# Side-chain recognition between a minibinder and Hneap_1265

The target was the UPF0250 protein Hneap_1265 from Chromatiales.

Target sequence: MDEFLTDKELEIQKHNEEVKAEEAALERETLLEFPCQFPIKIMGPATDDFEAQIRALVTAQLGELPASVWKIRPSAKGNFVGMTLTFTATSKAQIDALYRAITAHPDVKMCL

Starting binder: SLKKLRKRRRRKVFKFFKRKLKKIGSKRSLENFEKYEDELMQSEGIETTDDAMNKIADLISSQ

This is the structural model for those sequences.
């Protein structure tokens, strides 16, 4: 076995470790114990109106939260935005109500 | 071998993604995923749920 890796092979190895970490995190979500930190991922138009409307929906459900609960990522082409909310969930009913409120918004293209 | 491993991992991510979307019950999210599922399976950079959502956003923008 050659221990020397090309730059491409090293990049692949590092990405494989990241994928394993993602898989473990996804599997943990099927066995929720409350309270827990729960991520909700939302995709929709990259506009200030959309982001403000999503933040207002979440505030209506959870109350005021620190800005640090949000991570915002524009799409590569910039027409869409990914918003990730990571919050302290206290019940499955709370999570379900959040999903229901977010997915009811007509401009949400995907919520995970 | 690495290509085969990465393809298997993509399938795992997509199975989880689809299962979670069904639990959430968002018809729109499922329809968008299913519309682009084949193209996502052929995309080499899709290894996380964030990757998948970003790719779907770009595919919708290309219409």
């Amino acid at each position: 076995m050659d221990e020397f890796l090309t730059d491409k092979e090293l990049e692949i190895q590092k990405h494989n470790e990241e994928v394993k970490a993602e898989e473990a995190a996804l599997e943990r979500e099927t066995l929720l114990e409350f309270p827990c930190q729960f991520p909700i991922k939302i995709m929709g138009p990259a506009t200030d109106d959309f982001e403000a409307q999503i933040r207002a929906l979440v505030t209506a459900q959870l109350g005021e939260l620190p800005a640090s609960v949000w991570k915002i990522r524009p799409s590569a082409k910039g027409n869409f935005v990914g918003m990730t909310l990571t919050f302290t969930a206290t019940s499955k009913a709370q999570i379900d109500a959040l999903y229901r409120a977010i997915t009811a918004h007509p401009d949400v293209k995907m919520c995970l | 071998s690495l290509k085969k491993l990465r393809k298997r991992r993509r399938r795992k991510v997509f199975k989880f993604f689809k299962r979670k979307l069904k639990k959430i019950g968002s018809k729109r999210s499922l329809e968008n995923f299913e519309k682009y599922e084949d193209e996502l399976m052929q995309s080499e950079g899709i290894e996380t749920t964030d990757d998948a959502m970003n790719k779907i956003a770009d595919l919708i923008s290309s219409q």

All structures and binding effects were computed rather than measured, and may be mistaken.

## The target's loops and methionines

The first trial changed binder Arg28 to Leu. The arginine, in helix 2, had hydrogen-bonded to the backbone of target His105 and Val108 and rested against Pro106. Predicted binding deteriorated. Leucine touched target Lys109 instead, which probably could not repay the lost hydrogen bonds.

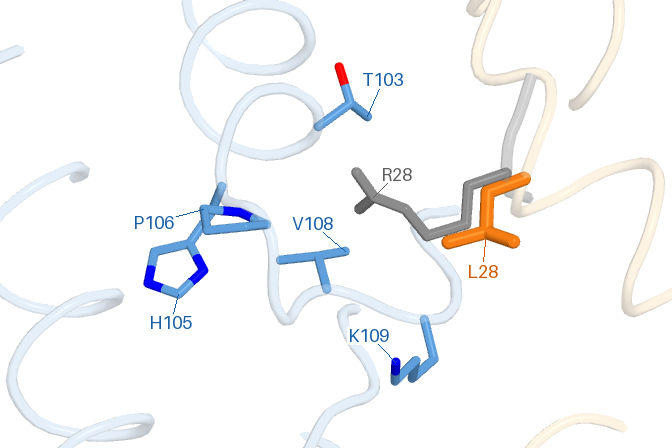
Binder Arg28 (gray) to Leu (orange), with target His105, Pro106, Val108 and Lys109 in blue. Here and below, any dashes link polar atoms that lie close in one sampled model; the text counts only contacts that most of the models share.

The next trial paired Ile56 to Glu with Ser61 to Asp in binder helix 3. Ile56 had lain against target Met43 and Met110, and Ser61 against target Lys77 and Phe80. Compared with the current lead, still the starting design, this binder showed a large loss of predicted affinity. It could not be placed reliably on the target. A charge beside two methionines was a plausible cause, though this trial did not separate the swaps.

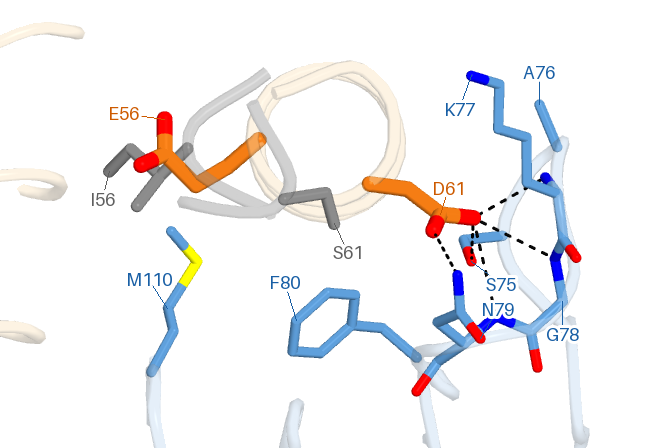
Binder Ile56 to Glu and Ser61 to Asp, with target Ser75 through Phe80 and Met110.

Binder Ile60 to Met altered a residue that had touched target Phe80. The swap made modelled binding stronger and was carried forward. Methionine kept that contact and also reached target Met43 and Lys109, suggesting that a longer, flexible chain covered this surface better.

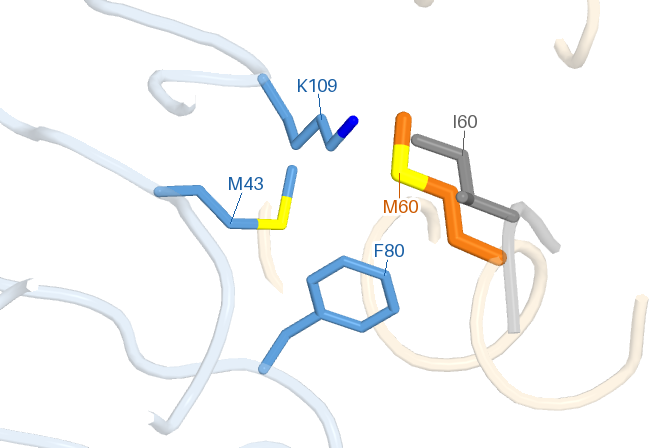
Binder Ile60 to Met, with target Met43, Phe80 and Lys109.

Binder Glu47 to Leu was combined with Ser61 to Thr. Glu47, in a loop, had grazed target His15, Val19 and Glu22, while Ser61 now lay against target Lys77 and Asn79. Relative to the current lead, the pair made the computed interaction weaker. Leucine only brushed target His15 and Glu18, and threonine kept serine's partners, so the contacts did not explain the decline.

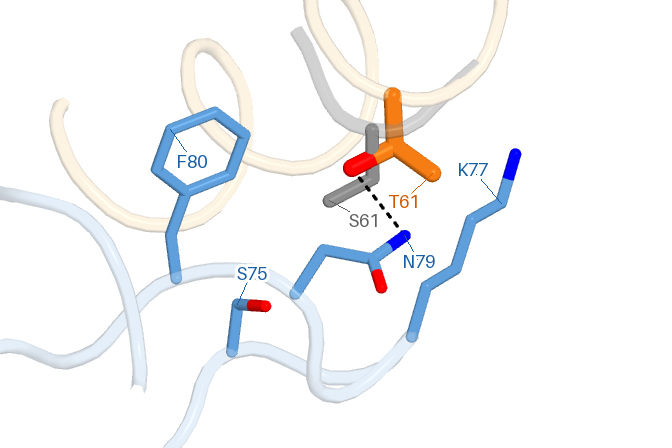
Binder Ser61 to Thr, with target Ser75, Lys77, Asn79 and Phe80.

## The target's N-terminal helix and C-terminal strand

Binder Phe16 to Ile replaced a ring in helix 1 that had leaned on target Leu26. Predicted binding remained comparable, and the swap was not kept. Isoleucine met target Glu23 as well as Leu26, so the ring appeared dispensable.

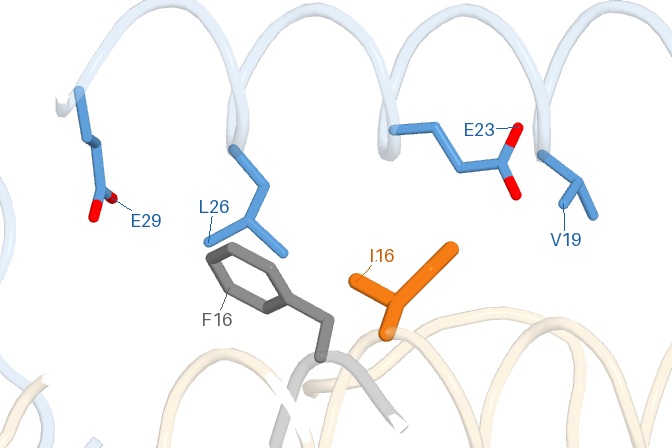
Binder Phe16 to Ile, with target Glu23 and Leu26.

Another trial joined binder Arg28 to Glu with Ile56 to Trp. Arg28 had bonded to the target backbone at His105 and Val108, and Ile56 had covered target Met43 and Met110. Compared with the current lead, the variant showed a large loss of expected affinity. Glu28 found no lasting partner. Trp56 kept both methionines and reached target Lys109, which binder Met60 no longer touched. Glutamate's inability to donate hydrogen bonds to backbone carbonyls probably mattered, but tryptophan's bulk may also have contributed.

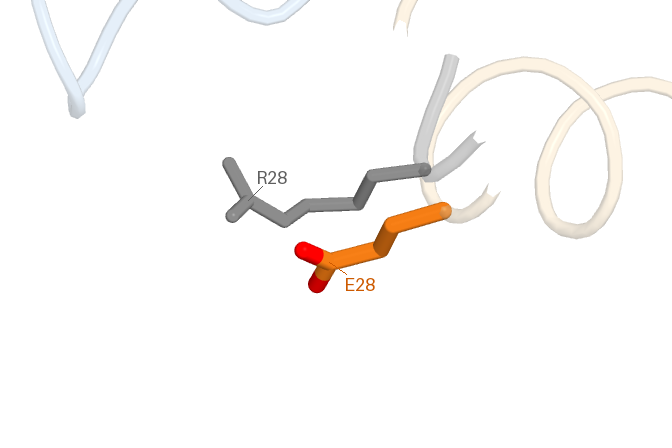
Binder Arg28 to Glu, with the old binder overlaid on the new pose and no target residue near enough to draw.

Binder Leu21 to Trp enlarged a side chain that had sat against target Leu112. The swap made predicted binding weaker. Tryptophan touched target Met110 and Leu112 and hydrogen-bonded to the Cys111 backbone, but binder Phe17, Ile24 and Met53 lost their respective contacts with target Met110, Leu112 and Ile42. The large ring seemed to gain its place at its neighbours' expense.

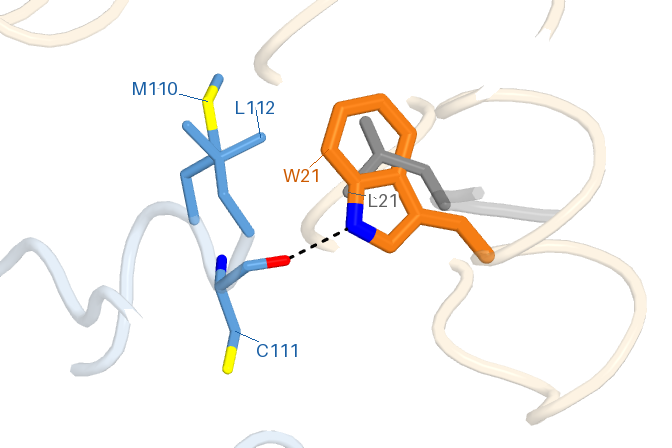
Binder Leu21 to Trp, with target Met110, Cys111 and Leu112.

Binder Leu5 to Lys and Phe16 to Asn came together, at positions that had touched target His15 and Leu26 respectively. Relative to the current lead, they made the modelled interaction neither stronger nor weaker, and were set aside. Lysine made no persistent contact and asparagine only skimmed Leu26, implying that these hydrophobic contacts had contributed little.

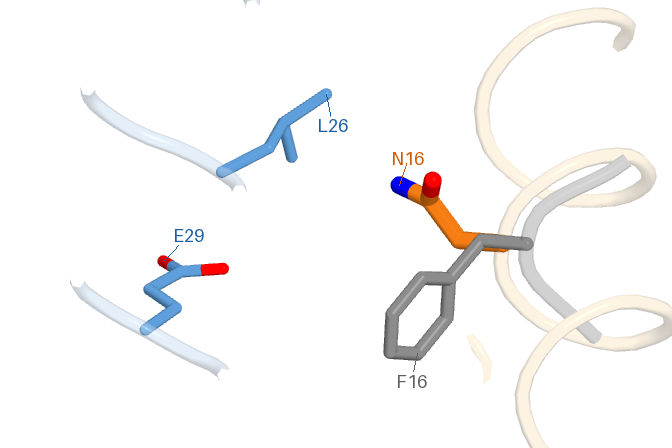
Binder Phe16 to Asn, with target Leu26 and Glu29.

## Charged residues around the site

Binder Lys12 to Arg accompanied Asp50 to Asn. Lys12 had touched target Glu23, and Asp50 had formed a salt bridge with target Lys41. Computed binding remained comparable, and neither swap was retained. Arg12 formed a salt bridge with target Glu27, while Asn50 stayed against Lys41 without the charge pairing. The effects may have cancelled, or both may have been small.

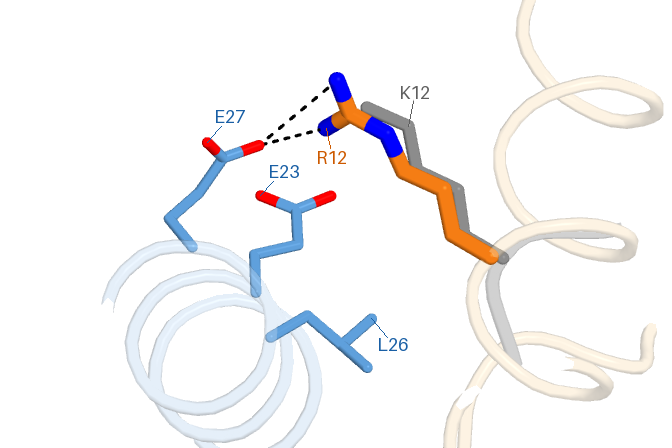
Binder Lys12 to Arg, with target Glu23, Leu26 and Glu27.

Binder Ser62 to Asp changed a residue in glancing contact with target Lys77. Compared with the current lead, the variant showed no appreciable change in predicted affinity and was not adopted. Aspartate formed a salt bridge with that lysine, but so near the binder's end, water and chain motion probably limited its value.

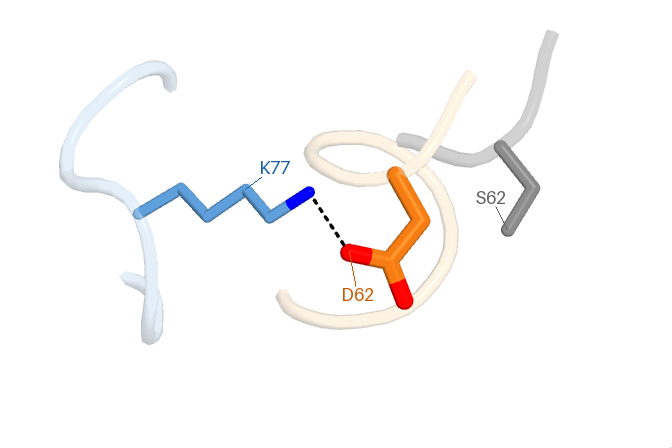
Binder Ser62 to Asp, with target Lys77.

## The strand surface and its adjoining loop

Binder Ala57 to Val added bulk where a methyl group had met target Met43. The swap made modelled binding weaker. Valine kept Met43 and also touched target Ser75. Its branched side chain may have fitted this close approach poorly, or suited the helix less well than alanine.

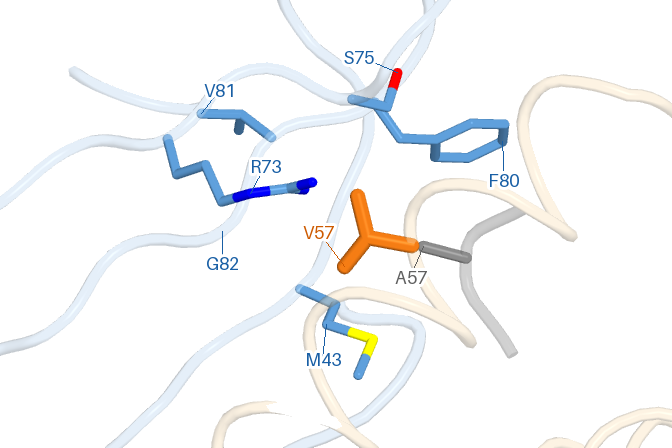
Binder Ala57 to Val, with target Met43, Arg73, Ser75 and Phe80.

Binder Ser61 to Asp was then tried alone, replacing the serine beside target Lys77 and Asn79. Relative to the current lead, it made the predicted interaction stronger, and it was carried forward. Aspartate hydrogen-bonded to target Ser75 and Asn79 and to the backbone from Ala76 through Asn79. The loop apparently offered a nest of donors suited to a carboxylate. This pointed to Glu56 as the likely liability in the earlier pairing.

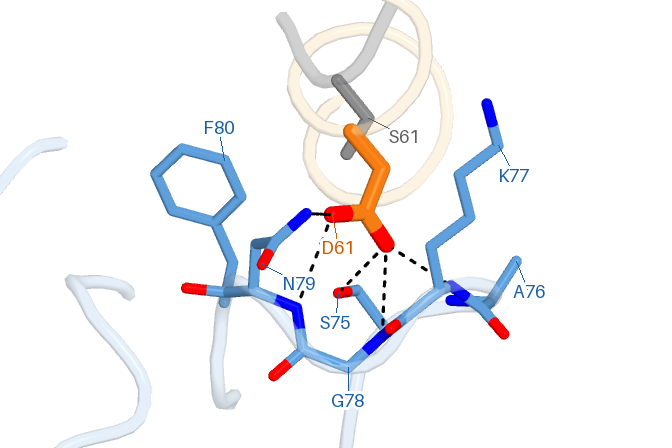
Binder Ser61 to Asp, with target Ser75 through Phe80.

Binder Phe17 to Ile was paired with Asp50 to Gln. Phe17 had contacted target Met110 and Leu112, and Asp50 had held its salt bridge to target Lys41. Predicted binding improved, and both swaps entered the current lead. Ile17 touched only Leu112, while Gln50 hydrogen-bonded to target Lys41 and Thr84. Binder Met53 also exchanged target Met43 for Leu112. Glutamine's reach or repacking around the smaller isoleucine could have helped, but neither swap was tested alone.

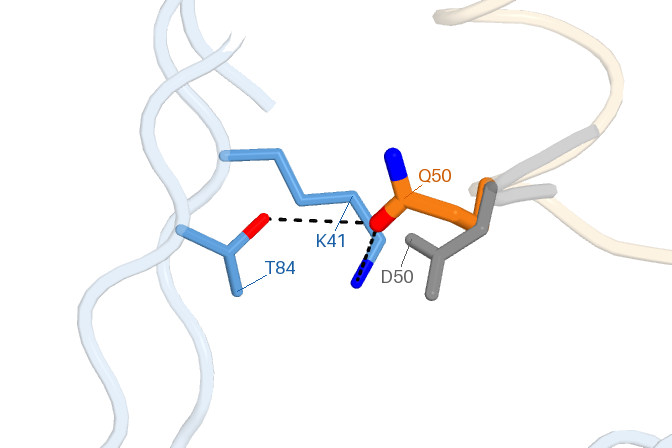
Binder Asp50 to Gln, with target Lys41 and Thr84.

Binder Ile56 to Phe revisited the position over target Met43 and Met110. Compared with the current lead, this binder showed essentially unchanged computed affinity, so isoleucine stayed. Phenylalanine touched the same methionines, suggesting that the patch accepted either hydrophobic shape.

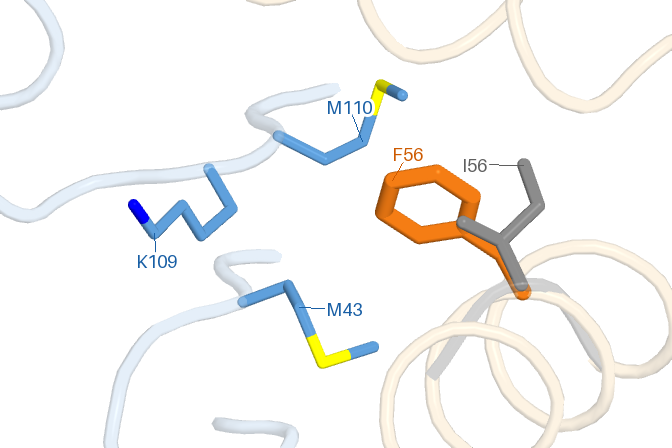
Binder Ile56 to Phe, with target Met43, Lys109 and Met110.

## The helical face around target Val19

Binder Glu47 to Thr shortened the loop residue that had lightly touched target His15 and Val19. The swap made predicted binding no different and was dropped. Threonine merely grazed target His15 and Glu22, consistent with a peripheral position that did not need its charge.

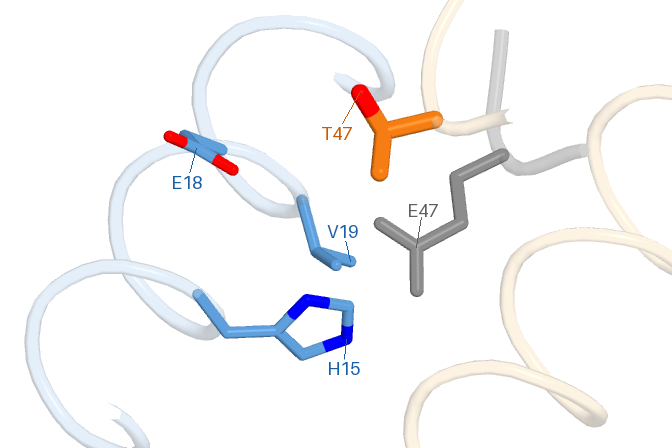
Binder Glu47 to Thr, with target His15, Glu18 and Val19.

Binder Arg9 to Val replaced a side chain resting on target Val19. Relative to the current lead, it made the modelled interaction neither stronger nor weaker, and arginine stayed. Valine preserved the contact, which probably needed only some nonpolar surface.

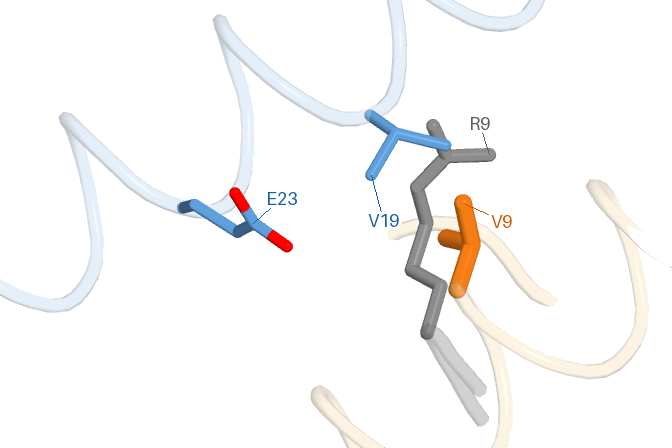
Binder Arg9 to Val, with target Val19 and Glu23.

## The interface as a whole

The best design carried Phe17 to Ile, Asp50 to Gln, Ile60 to Met and Ser61 to Asp. It was predicted to bind far better than the starting design, with a confidently modelled interface.

Final binder: SLKKLRKRRRRKVFKFIKRKLKKIGSKRSLENFEKYEDELMQSEGIETTQDAMNKIADLMDSQ

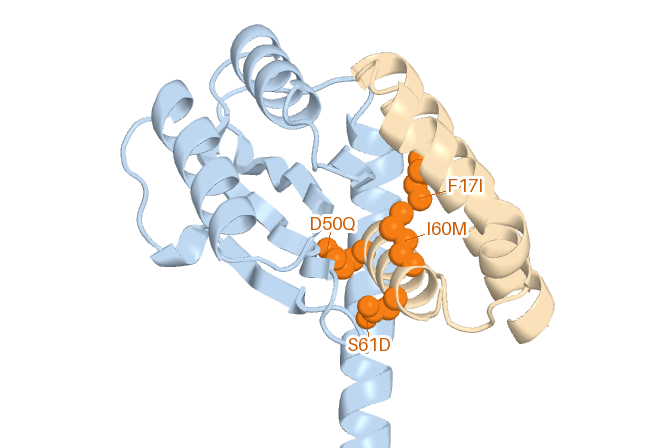
The final complex, with the target pale blue, the binder pale orange and side chains that differ from the start as orange spheres.

The predictions favored a fitted hydrophobic cover over target Met43, Phe80, Met110 and Leu112. On the binder, this meant leucine at 21, isoleucine or phenylalanine at 56, a small alanine at 57 and a flexible methionine at 60, alongside Ile17, Ile24 and Met53. Around that cover, they favored polar groups matched to the target's loop backbones: arginine at binder position 28 to donate hydrogen bonds and aspartate at 61 to accept them. Glutamine at 50, facing target Lys41 and Thr84, was favored together with isoleucine at 17.

The predictions disfavored replacing binder Arg28, introducing tryptophan at 21 or valine at 57, combining Leu47 with Thr61, and probably placing a negative charge at 56. Swaps at binder positions 5, 9, 12 and 16, facing the target's N-terminal helix, and an added salt bridge at 62 brought no predicted advantage.